Designing a nanobody against ribonuclease P protein

How can a binder grip a surface made mostly of loops, where proline, alanine and glycine offer little side chain to hold? That was the problem at this site on the ribonuclease P protein component from Hyphomicrobiales, which presented exposed backbone and small nonpolar patches bordered by charged residues. All structures and binding outcomes here were computed, and none was measured.

Target sequence: MPKIADGLDVMRRRADFVAATRDAVKIGGPLVGLQMRDRSDPAAPPRVGFTVTKRVGGAVERNRMKRRLRVAARLAIAPSARPGCDYVLVARRAVLDAEFARIVRDVGDALRRAHGRADRGPSDRASAAPPPPA

Starting nanobody: QVQLQESGGGLVQAGGSLRLSCAASGTTVSSVNTGWYRQAPGKEREFVATISKKGSTFYADSVKGRFTISRDNAKNTVYLQMNSLKPEDTAVYYCAVGRDSRTRRPYWGQGTQVTVSS

This is the structural model for those sequences.
């Protein structure tokens, strides 16, 4: 199975992408959008997905954008990804030719903002607390 | 009913090793994702490692290269091998299993104390 990094699975199912569109923290950025969905499963590995639509380029261009985003996810998402979370990178056309270091920074910035927003959600203290001992 | 029992904690000097065990009953460890978390006094619970039902592993950046999660399906047990321990690894370690088609919620163990002295 293709992997971005050890333990970081690639999202494949259409239903999971639909859920990330509807039920996620969404962060906009100059090169990429990021959708972060917490599946509330503390033991599940994190997953990453890529959305590169026909609106942003032709087939060759979209393949290049996907390749660049896959490497950027390995560098910027995998080190800080959280269990049970899905991270979808939504490409803007500028990903095609932007300086790669900038793509990595923008992905990292979006991740930090998504995690920050998720951590400030209503009642997040209750959701983050460990269960009482049995 | 699902129960998880952690063991293997204790006091160890920095640089030492411990192996934690999470014995499961009421579920099969090969059918669920299993993870280890830890919580130090006054701090929020922190992710350590997970192993998926398919055997893929994922680690927190702070433990990569030092800790190894593994699974023994015959003993229905998940392990956390902890090497090169540091005082900042001192915490109560909990195992957890995720939901599957038969278990409708995640389950947590009672925890085992790991103390790493200088």
């Amino acid at each position: 199975m293709p992997k971005i990094a050890d333990g970081l699975d690639v999202m494949r199912r259409r239903a999971d992408f639909v859920a990330a569109t509807r039920d996620a923290v969404k962060i906009g950025g100059p090169l990429v959008g990021l959708q972060m969905r917490d599946r509330s499963d503390p033991a599940a590995p994190p997953r990453v997905g890529f959305t590169v639509t026909k609106r942003v380029g032709g087939a060759v261009e979209r393949n290049r954008m996907k390749r660049r985003l896959r490497v950027a996810a390995r560098l910027a998402i995998a080190p800080s990804a959280r269990p049970g979370c899905d991270y979808v990178l939504v490409a803007r056309r500028a990903v095609l030719d932007a300086e790669f270091a900038r793509i990595v920074r923008d992905v990292g910035d979006a991740l930090r903002r998504a995690h920050g927003r998720a951590d400030r959600g209503p009642s997040d203290r209750a959701s983050a607390a460990p269960p009482p001992p049995a | 009913q699902v129960q998880l029992q952690e063991s293997g904690g204790g006091l160890v000097q920095a640089g030492g090793s411990l192996r934690l065990s999470c014995a499961a009953s009421g579920t099969t460890v090969s059918s669920v994702n299993t993870g280890w978390y830890r919580q130090a006094p006054g701090k929020e619970r922190e992710f350590v490692a997970t192993i998926s039902k398919k055997g893929s592993t994922f680690y927190a950046d702070s433990v990569k290269g030092r800790f190894t999660i593994s699974r023994d399906n015959a003993k229905n047990t998940v392990y956390l091998q902890m090497n090169s321990l540091k005082p900042e690894d001192t915490a109560v370690y909990y195992c957890a299993v995720g939901r599957d088609s038969r278990t409708r919620r995640p389950y947590w163990g009672q925890g085992t104390q790991v103390t790493v002295s200088s």

Numbering runs sequentially along each chain, without an antibody scheme. Each variant was built on the working design, the best found up to that point, and compared with it.

Variant 1 combined p.Thr50Tyr and p.Ser56His in the binder's CDR2 loop. Thr50 had hydrogen-bonded to the backbone of target Ala43, while Ser56 grazed target Lys3. With these mutations, the binder was expected to bind far less tightly. No reliable pose emerged. Two new rings may have been hard to accommodate among the existing side chains, but neither could be blamed alone.

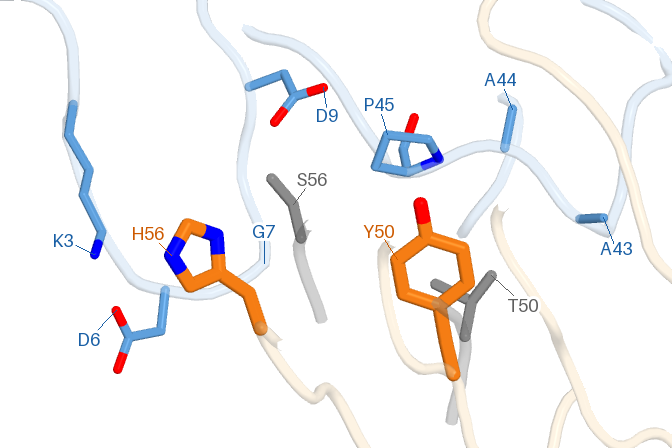
Mutations p.Thr50Tyr and p.Ser56His near target Lys3, Asp6, Gly7 and Ala43, with old side chains gray, new ones orange and target residues blue. In every panel, a dashed line is a polar contact in that particular model; only those that persist from model to model count as bonds in the text.

Variant 2 paired p.Thr50Tyr with p.Val32Ile in CDR1. Val32 had no steady target contact, whereas Thr50 held the backbone of target Ala43. The pair appeared to impair predicted binding severely, leaving the binder's placement uncertain. Tyrosine was common to both variants, suggesting that it fitted poorly with its neighbors as they stood.

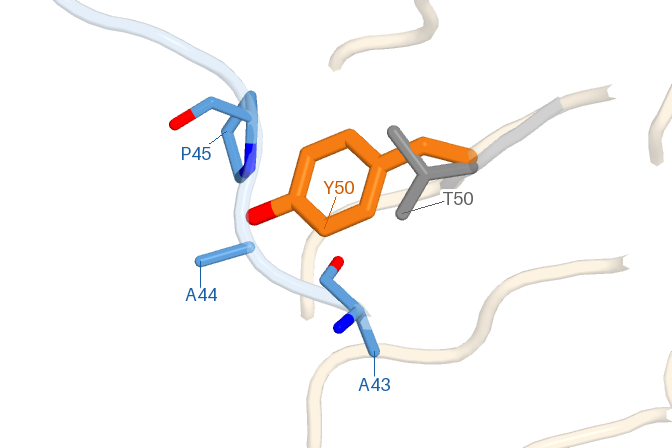
Mutation p.Thr50Tyr beside target Ala43, Ala44 and Pro45.

Variant 3 carried p.Ser52Asn and p.Phe58Gly, both in CDR2. Ser52 had rested on target Pro45, and Phe58 on target Gly7, Pro46 and Ala81. When these mutations entered the working design, predicted binding was greatly weakened, and no dependable complex was found. Glycine has no side chain, so a nonpolar patch was plausibly left uncovered.

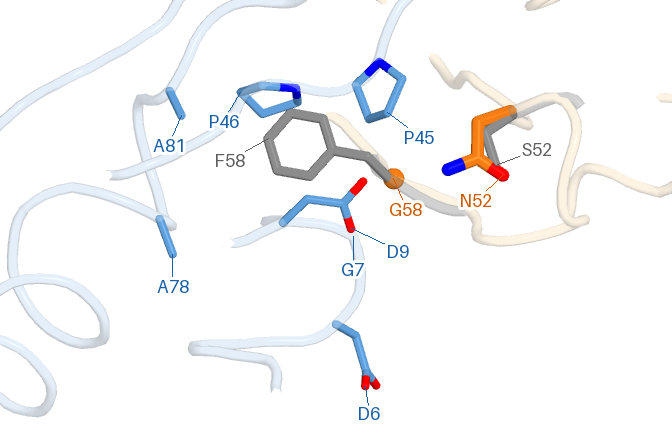
Mutations p.Ser52Asn and p.Phe58Gly with target Gly7, Pro45, Pro46 and Ala81.

Variant 4 introduced p.Thr50Arg and p.Phe58Leu, replacing the residues that bonded to target Ala43 and covered target Gly7, Pro46 and Ala81. Adding them was predicted to make binding much weaker. The model could not settle on a pose. Leucine preserved nonpolar character, so the likelier difficulty was arginine's charge among alanines and prolines.

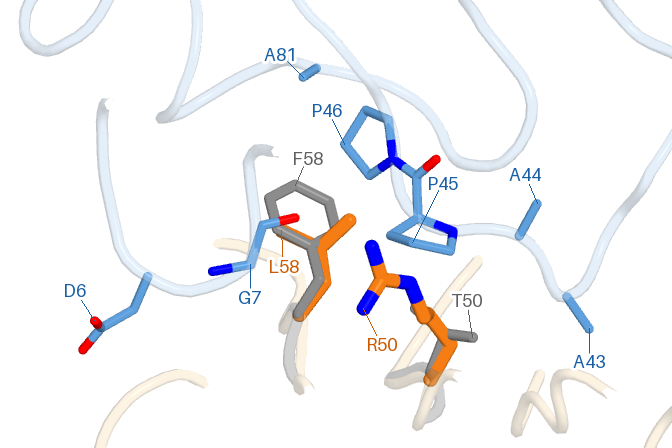
Mutations p.Thr50Arg and p.Phe58Leu with target Ala43, Pro45, Pro46 and Ala81.

Variant 5 altered CDR3 with p.Val97Leu and p.Gly98Gln. Both original residues had brushed target Ala43, and Gly98 also reached target Asp41. With this pair, the binder was expected to hold much less tightly, and its position was unresolved. Larger residues may have crowded the target loop or reshaped CDR3.

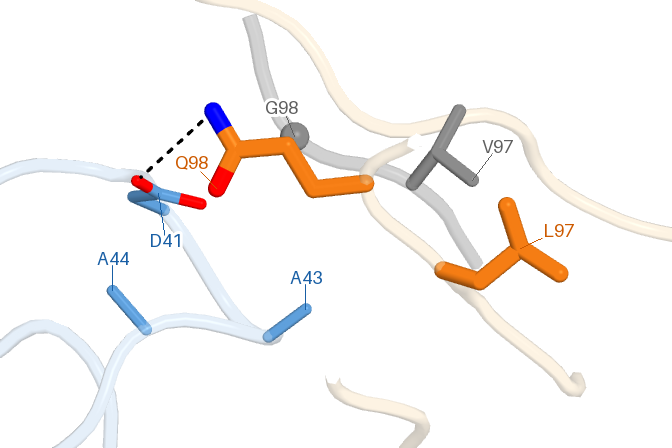
Mutations p.Val97Leu and p.Gly98Gln near target Asp41, Ala43 and Ala44.

Variant 6 joined p.Phe58Asn to p.Ala96Gly in CDR3. Phe58 had lain against target Gly7, Pro46 and Ala81, while Ala96 only skimmed target Ala43. The mutations appeared to damage modelled binding badly, giving no trustworthy pose. A polar amide was probably a poor cover for proline and alanine, and the added glycine may have loosened CDR3.

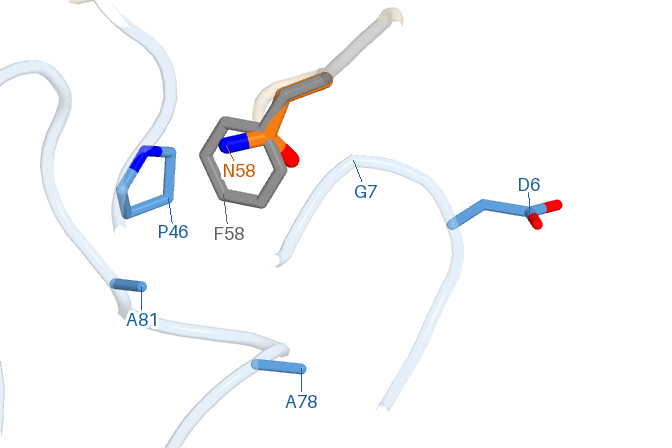
Mutation p.Phe58Asn facing target Gly7, Pro46 and Ala81.

Variant 7 made p.Gly35Lys in CDR1 and p.Ile51Ser in CDR2. Gly35 had lightly touched target Ala43, and Ile51 had no lasting target contact. Once they were introduced, predicted binding fell steeply, with no clear docking arrangement. Lysine may have lacked room, or serine may have removed support from the nanobody's core.

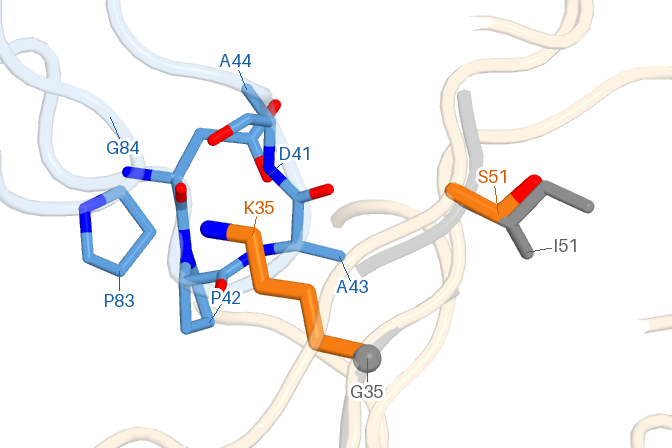
Mutations p.Gly35Lys and p.Ile51Ser with target Asp41, Pro42, Ala43 and Pro83.

Variant 8 brought together p.Ser52Glu and p.Phe58Gln. The old residues had met target Pro45 and the Gly7, Pro46 and Ala81 patch, respectively. These additions were expected to make binding far weaker, and no convincing complex resulted. Polar groups pay to shed water, and proline rings presumably offered little in return.

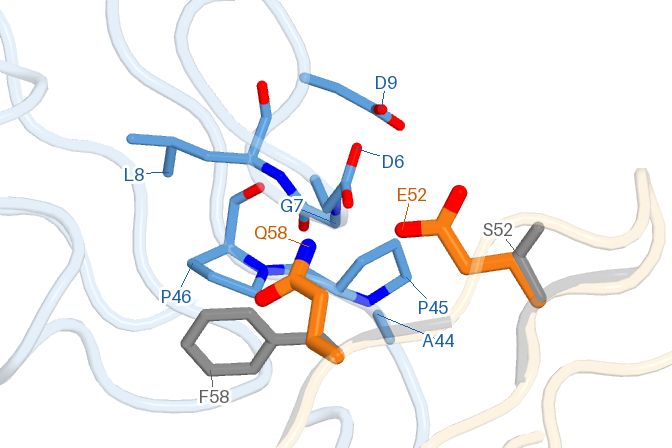
Mutations p.Ser52Glu and p.Phe58Gln near target Asp6, Gly7, Pro45 and Pro46.

Variant 9 combined p.Phe58Gly with p.Arg99His in CDR3. Phe58 had covered the patch around target Pro46, and Arg99 had hydrogen-bonded to the backbone of target Arg39 and Ser40. The resulting binder was expected to bind much less tightly and could not be placed with confidence. Lost packing, histidine's shorter reach, or both could have been responsible.

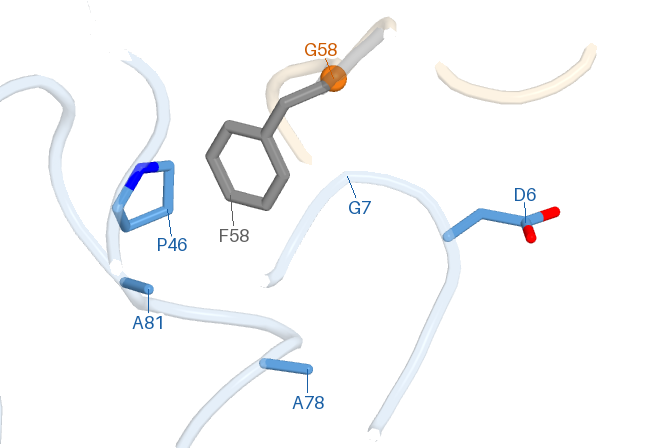
Mutation p.Phe58Gly opposite target Gly7, Pro46 and Ala81.

Variant 10 paired p.Thr50Tyr with p.Phe58Leu. Thr50 had bonded to target Ala43, and Phe58 had contacted target Gly7, Pro46 and Ala81. The combination appeared to improve predicted binding, and it became the working design. The pose shifted: Tyr50 packed against target Ala43 and Pro83, while Leu58 kept Pro46 and Ala81. Binder Asn33 left target Ala44 and took up a hydrogen bond to the Ala43 backbone, and binder Phe47 gained target Arg82. In exchange, binder Arg99 lost its backbone bonds and binder Lys54 approached the like-charged target Lys3. Because Tyr50 had fared poorly alongside Phe58, the smaller leucine may have made room for it. Variant 4 differed only in having arginine at 50, which showed that leucine did not suffice and that the choice at 50 mattered.

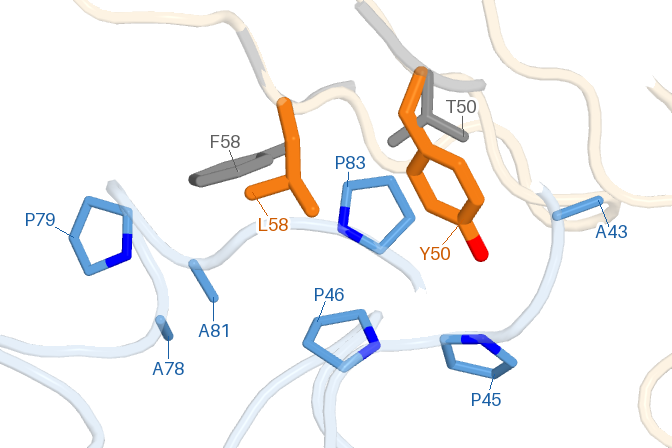
Mutations p.Thr50Tyr and p.Phe58Leu with target Ala43, Pro46, Ala81 and Pro83.

Variant 11 added p.Leu58Glu and p.Asp100Thr. Leu58 had sat on target Pro46 and Ala81, while Asp100 in CDR3 made no steady target contact. When they were introduced, predicted binding weakened sharply and the pose became uncertain. A carboxylate on a nonpolar patch was the likely liability, in keeping with the other polar replacements at 58.

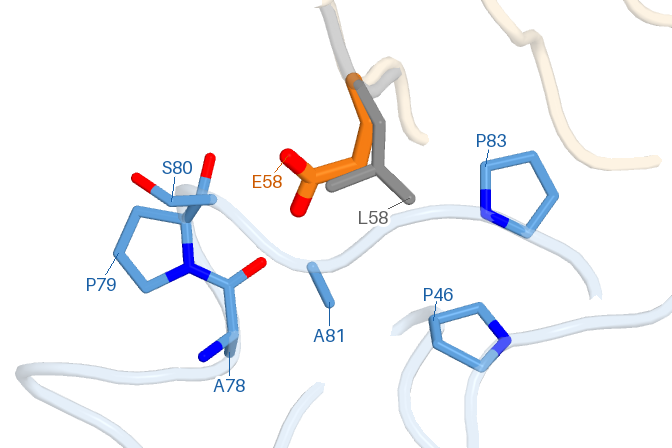
Mutation p.Leu58Glu beside target Pro46, Ala81 and Pro83.

Variant 12 carried p.Tyr50His and p.Arg102Asn. Tyr50 had spanned target Ala43 and Pro83. Arg102, in CDR3, had formed a salt bridge with target Asp16 while lying near the positive target residues Arg13 and Arg47. Adding the pair was predicted to make binding much weaker, with no credible pose. The smaller, more polar histidine may have packed less well, and losing the salt bridge may have outweighed any relief from repulsion.

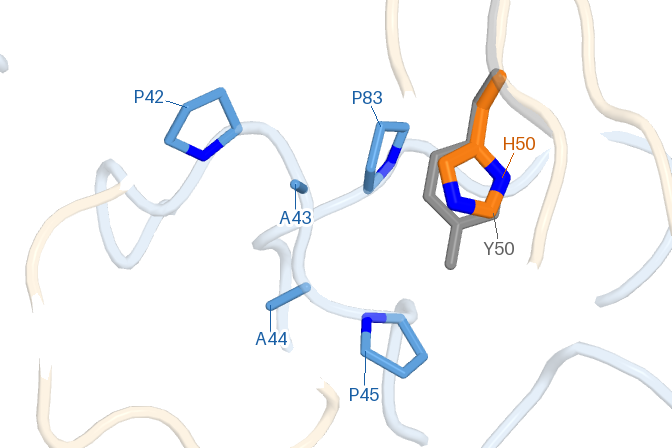
Mutation p.Tyr50His near target Ala43, Pro45 and Pro83.

Variant 13 introduced p.Ser56Lys and p.Gly98Lys. Ser56 had by then been grazing target Asp6 and Gly7, and Gly98 target Ala43. With these lysines, the binder was expected to bind far less tightly, and no pose stood out. Acidic target residues lay nearby, but charge attraction apparently did not suffice. As in variant 5, position 98 may have had no room for a long side chain.

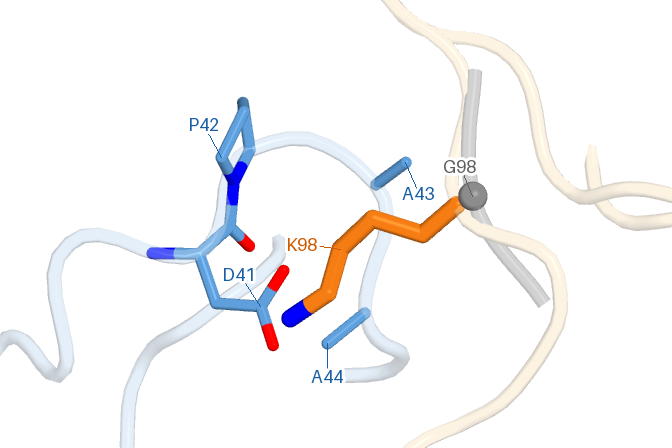
Mutation p.Gly98Lys next to target Asp41, Pro42 and Ala43.

Variant 14 combined p.Val32Ile and p.Ser56His. Val32 had lacked steady target contact, and Ser56 had only brushed target Asp6 and Gly7. The pair appeared to improve predicted binding greatly, and both mutations were carried forward. His56 packed against target Asp6 and Gly7, binder Arg99 gained a salt bridge with target Asp41, and Ile32 still made no steady contact. The histidine ring plausibly filled space that serine had left open, though the mutations' contributions were not separated. Each had fared poorly with Tyr50 and Phe58, suggesting a dependence on context.

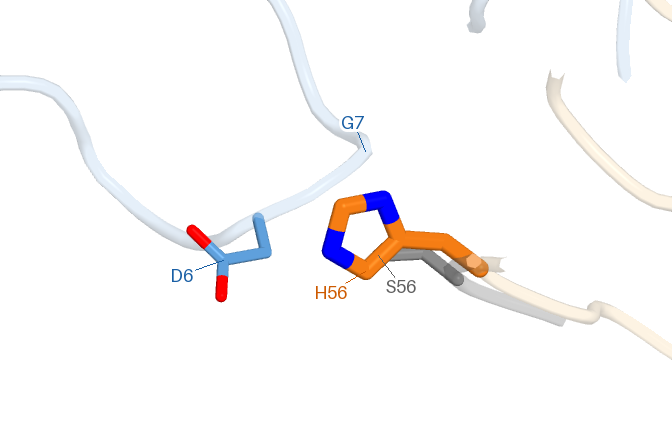
Mutation p.Ser56His with target Asp6 and Gly7.

Variant 15 made p.Tyr50Arg and p.His56Tyr. Tyr50 had rested on target Ala43 and Pro83, and His56 on target Asp6 and Gly7. In the working design, these mutations greatly weakened predicted binding and left the complex ill defined. Arginine again seemed unsuited to the nonpolar surface, so the effect of the larger ring at 56 remained unclear.

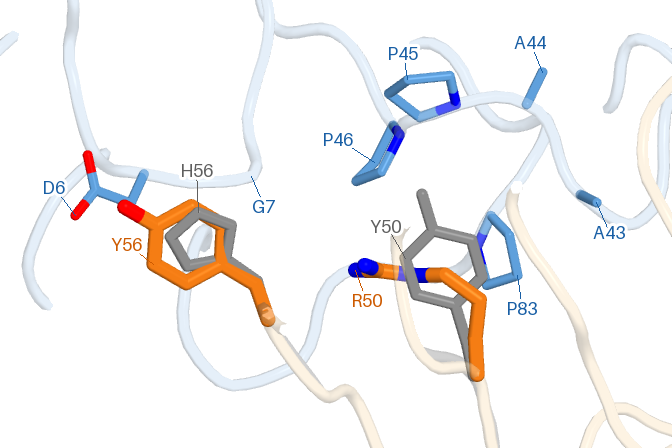
Mutations p.Tyr50Arg and p.His56Tyr near target Asp6, Gly7, Ala43 and Pro83.

Variant 16 paired p.Leu58Asp with p.Pro106Arg in CDR3. Leu58 had been contacting target Pro46, and Pro106 target Pro42. Adding them was expected to make binding far weaker, and no secure pose was obtained. Both put charges where hydrocarbon had met a proline ring, which probably cost packing.

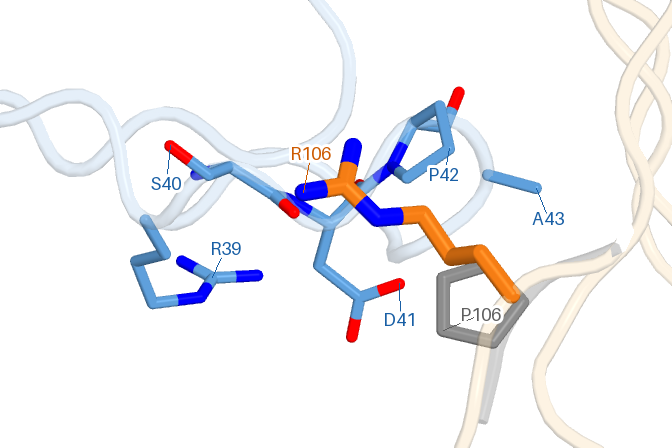
Mutation p.Pro106Arg with target Arg39, Asp41 and Pro42.

The best design overall was variant 14, carrying p.Val32Ile, p.Thr50Tyr, p.Ser56His and p.Phe58Leu. It had a confidently modelled interface and was predicted to bind far better than the starting nanobody.

Final sequence: QVQLQESGGGLVQAGGSLRLSCAASGTTVSSINTGWYRQAPGKEREFVAYISKKGHTLYADSVKGRFTISRDNAKNTVYLQMNSLKPEDTAVYYCAVGRDSRTRRPYWGQGTQVTVSS

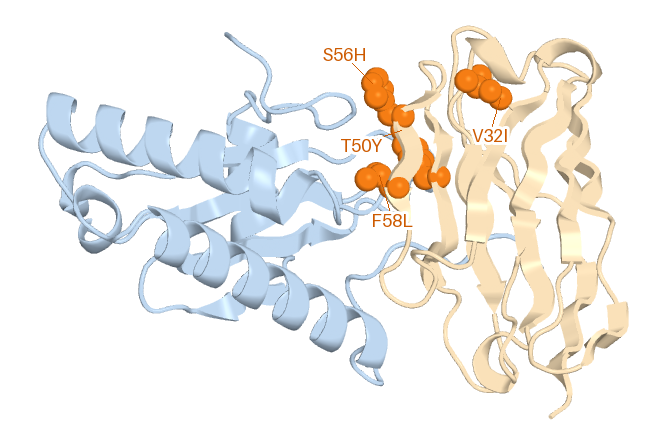
The final complex, with the target pale blue, the binder pale orange and side chains that differ from the start as orange spheres.

The predictions favored close packing over the target's prolines and alanines. In CDR2, that meant aromatic Tyr50 on target Ala43 and Pro83, together with the modest aliphatic Leu58 on target Pro46, and the compact ring of His56 on target Asp6 and Gly7. Binder Tyr37, Ala96, Pro106 and Trp108 surrounded target Pro42, while binder Phe47 covered target Arg82 and Pro83. Polar side chains served where they had specific partners: binder Asn33 and Tyr37 bonded to the backbone of target Ala43 and Pro42, respectively, binder Lys64 to target Ser80 and the Pro79 backbone, and binder Arg99 to target Asp41.

The predictions disfavored variants with glycine, polar or charged residues at binder position 58, arginine or histidine at 50, long side chains at 35 or 98, or arginine at 106. Because mutations came in pairs, most of these cautions remained inferences. Above all, the predictions favored choosing positions 50 and 58 together, since tyrosine at 50 was tolerated only in designs with leucine at 58.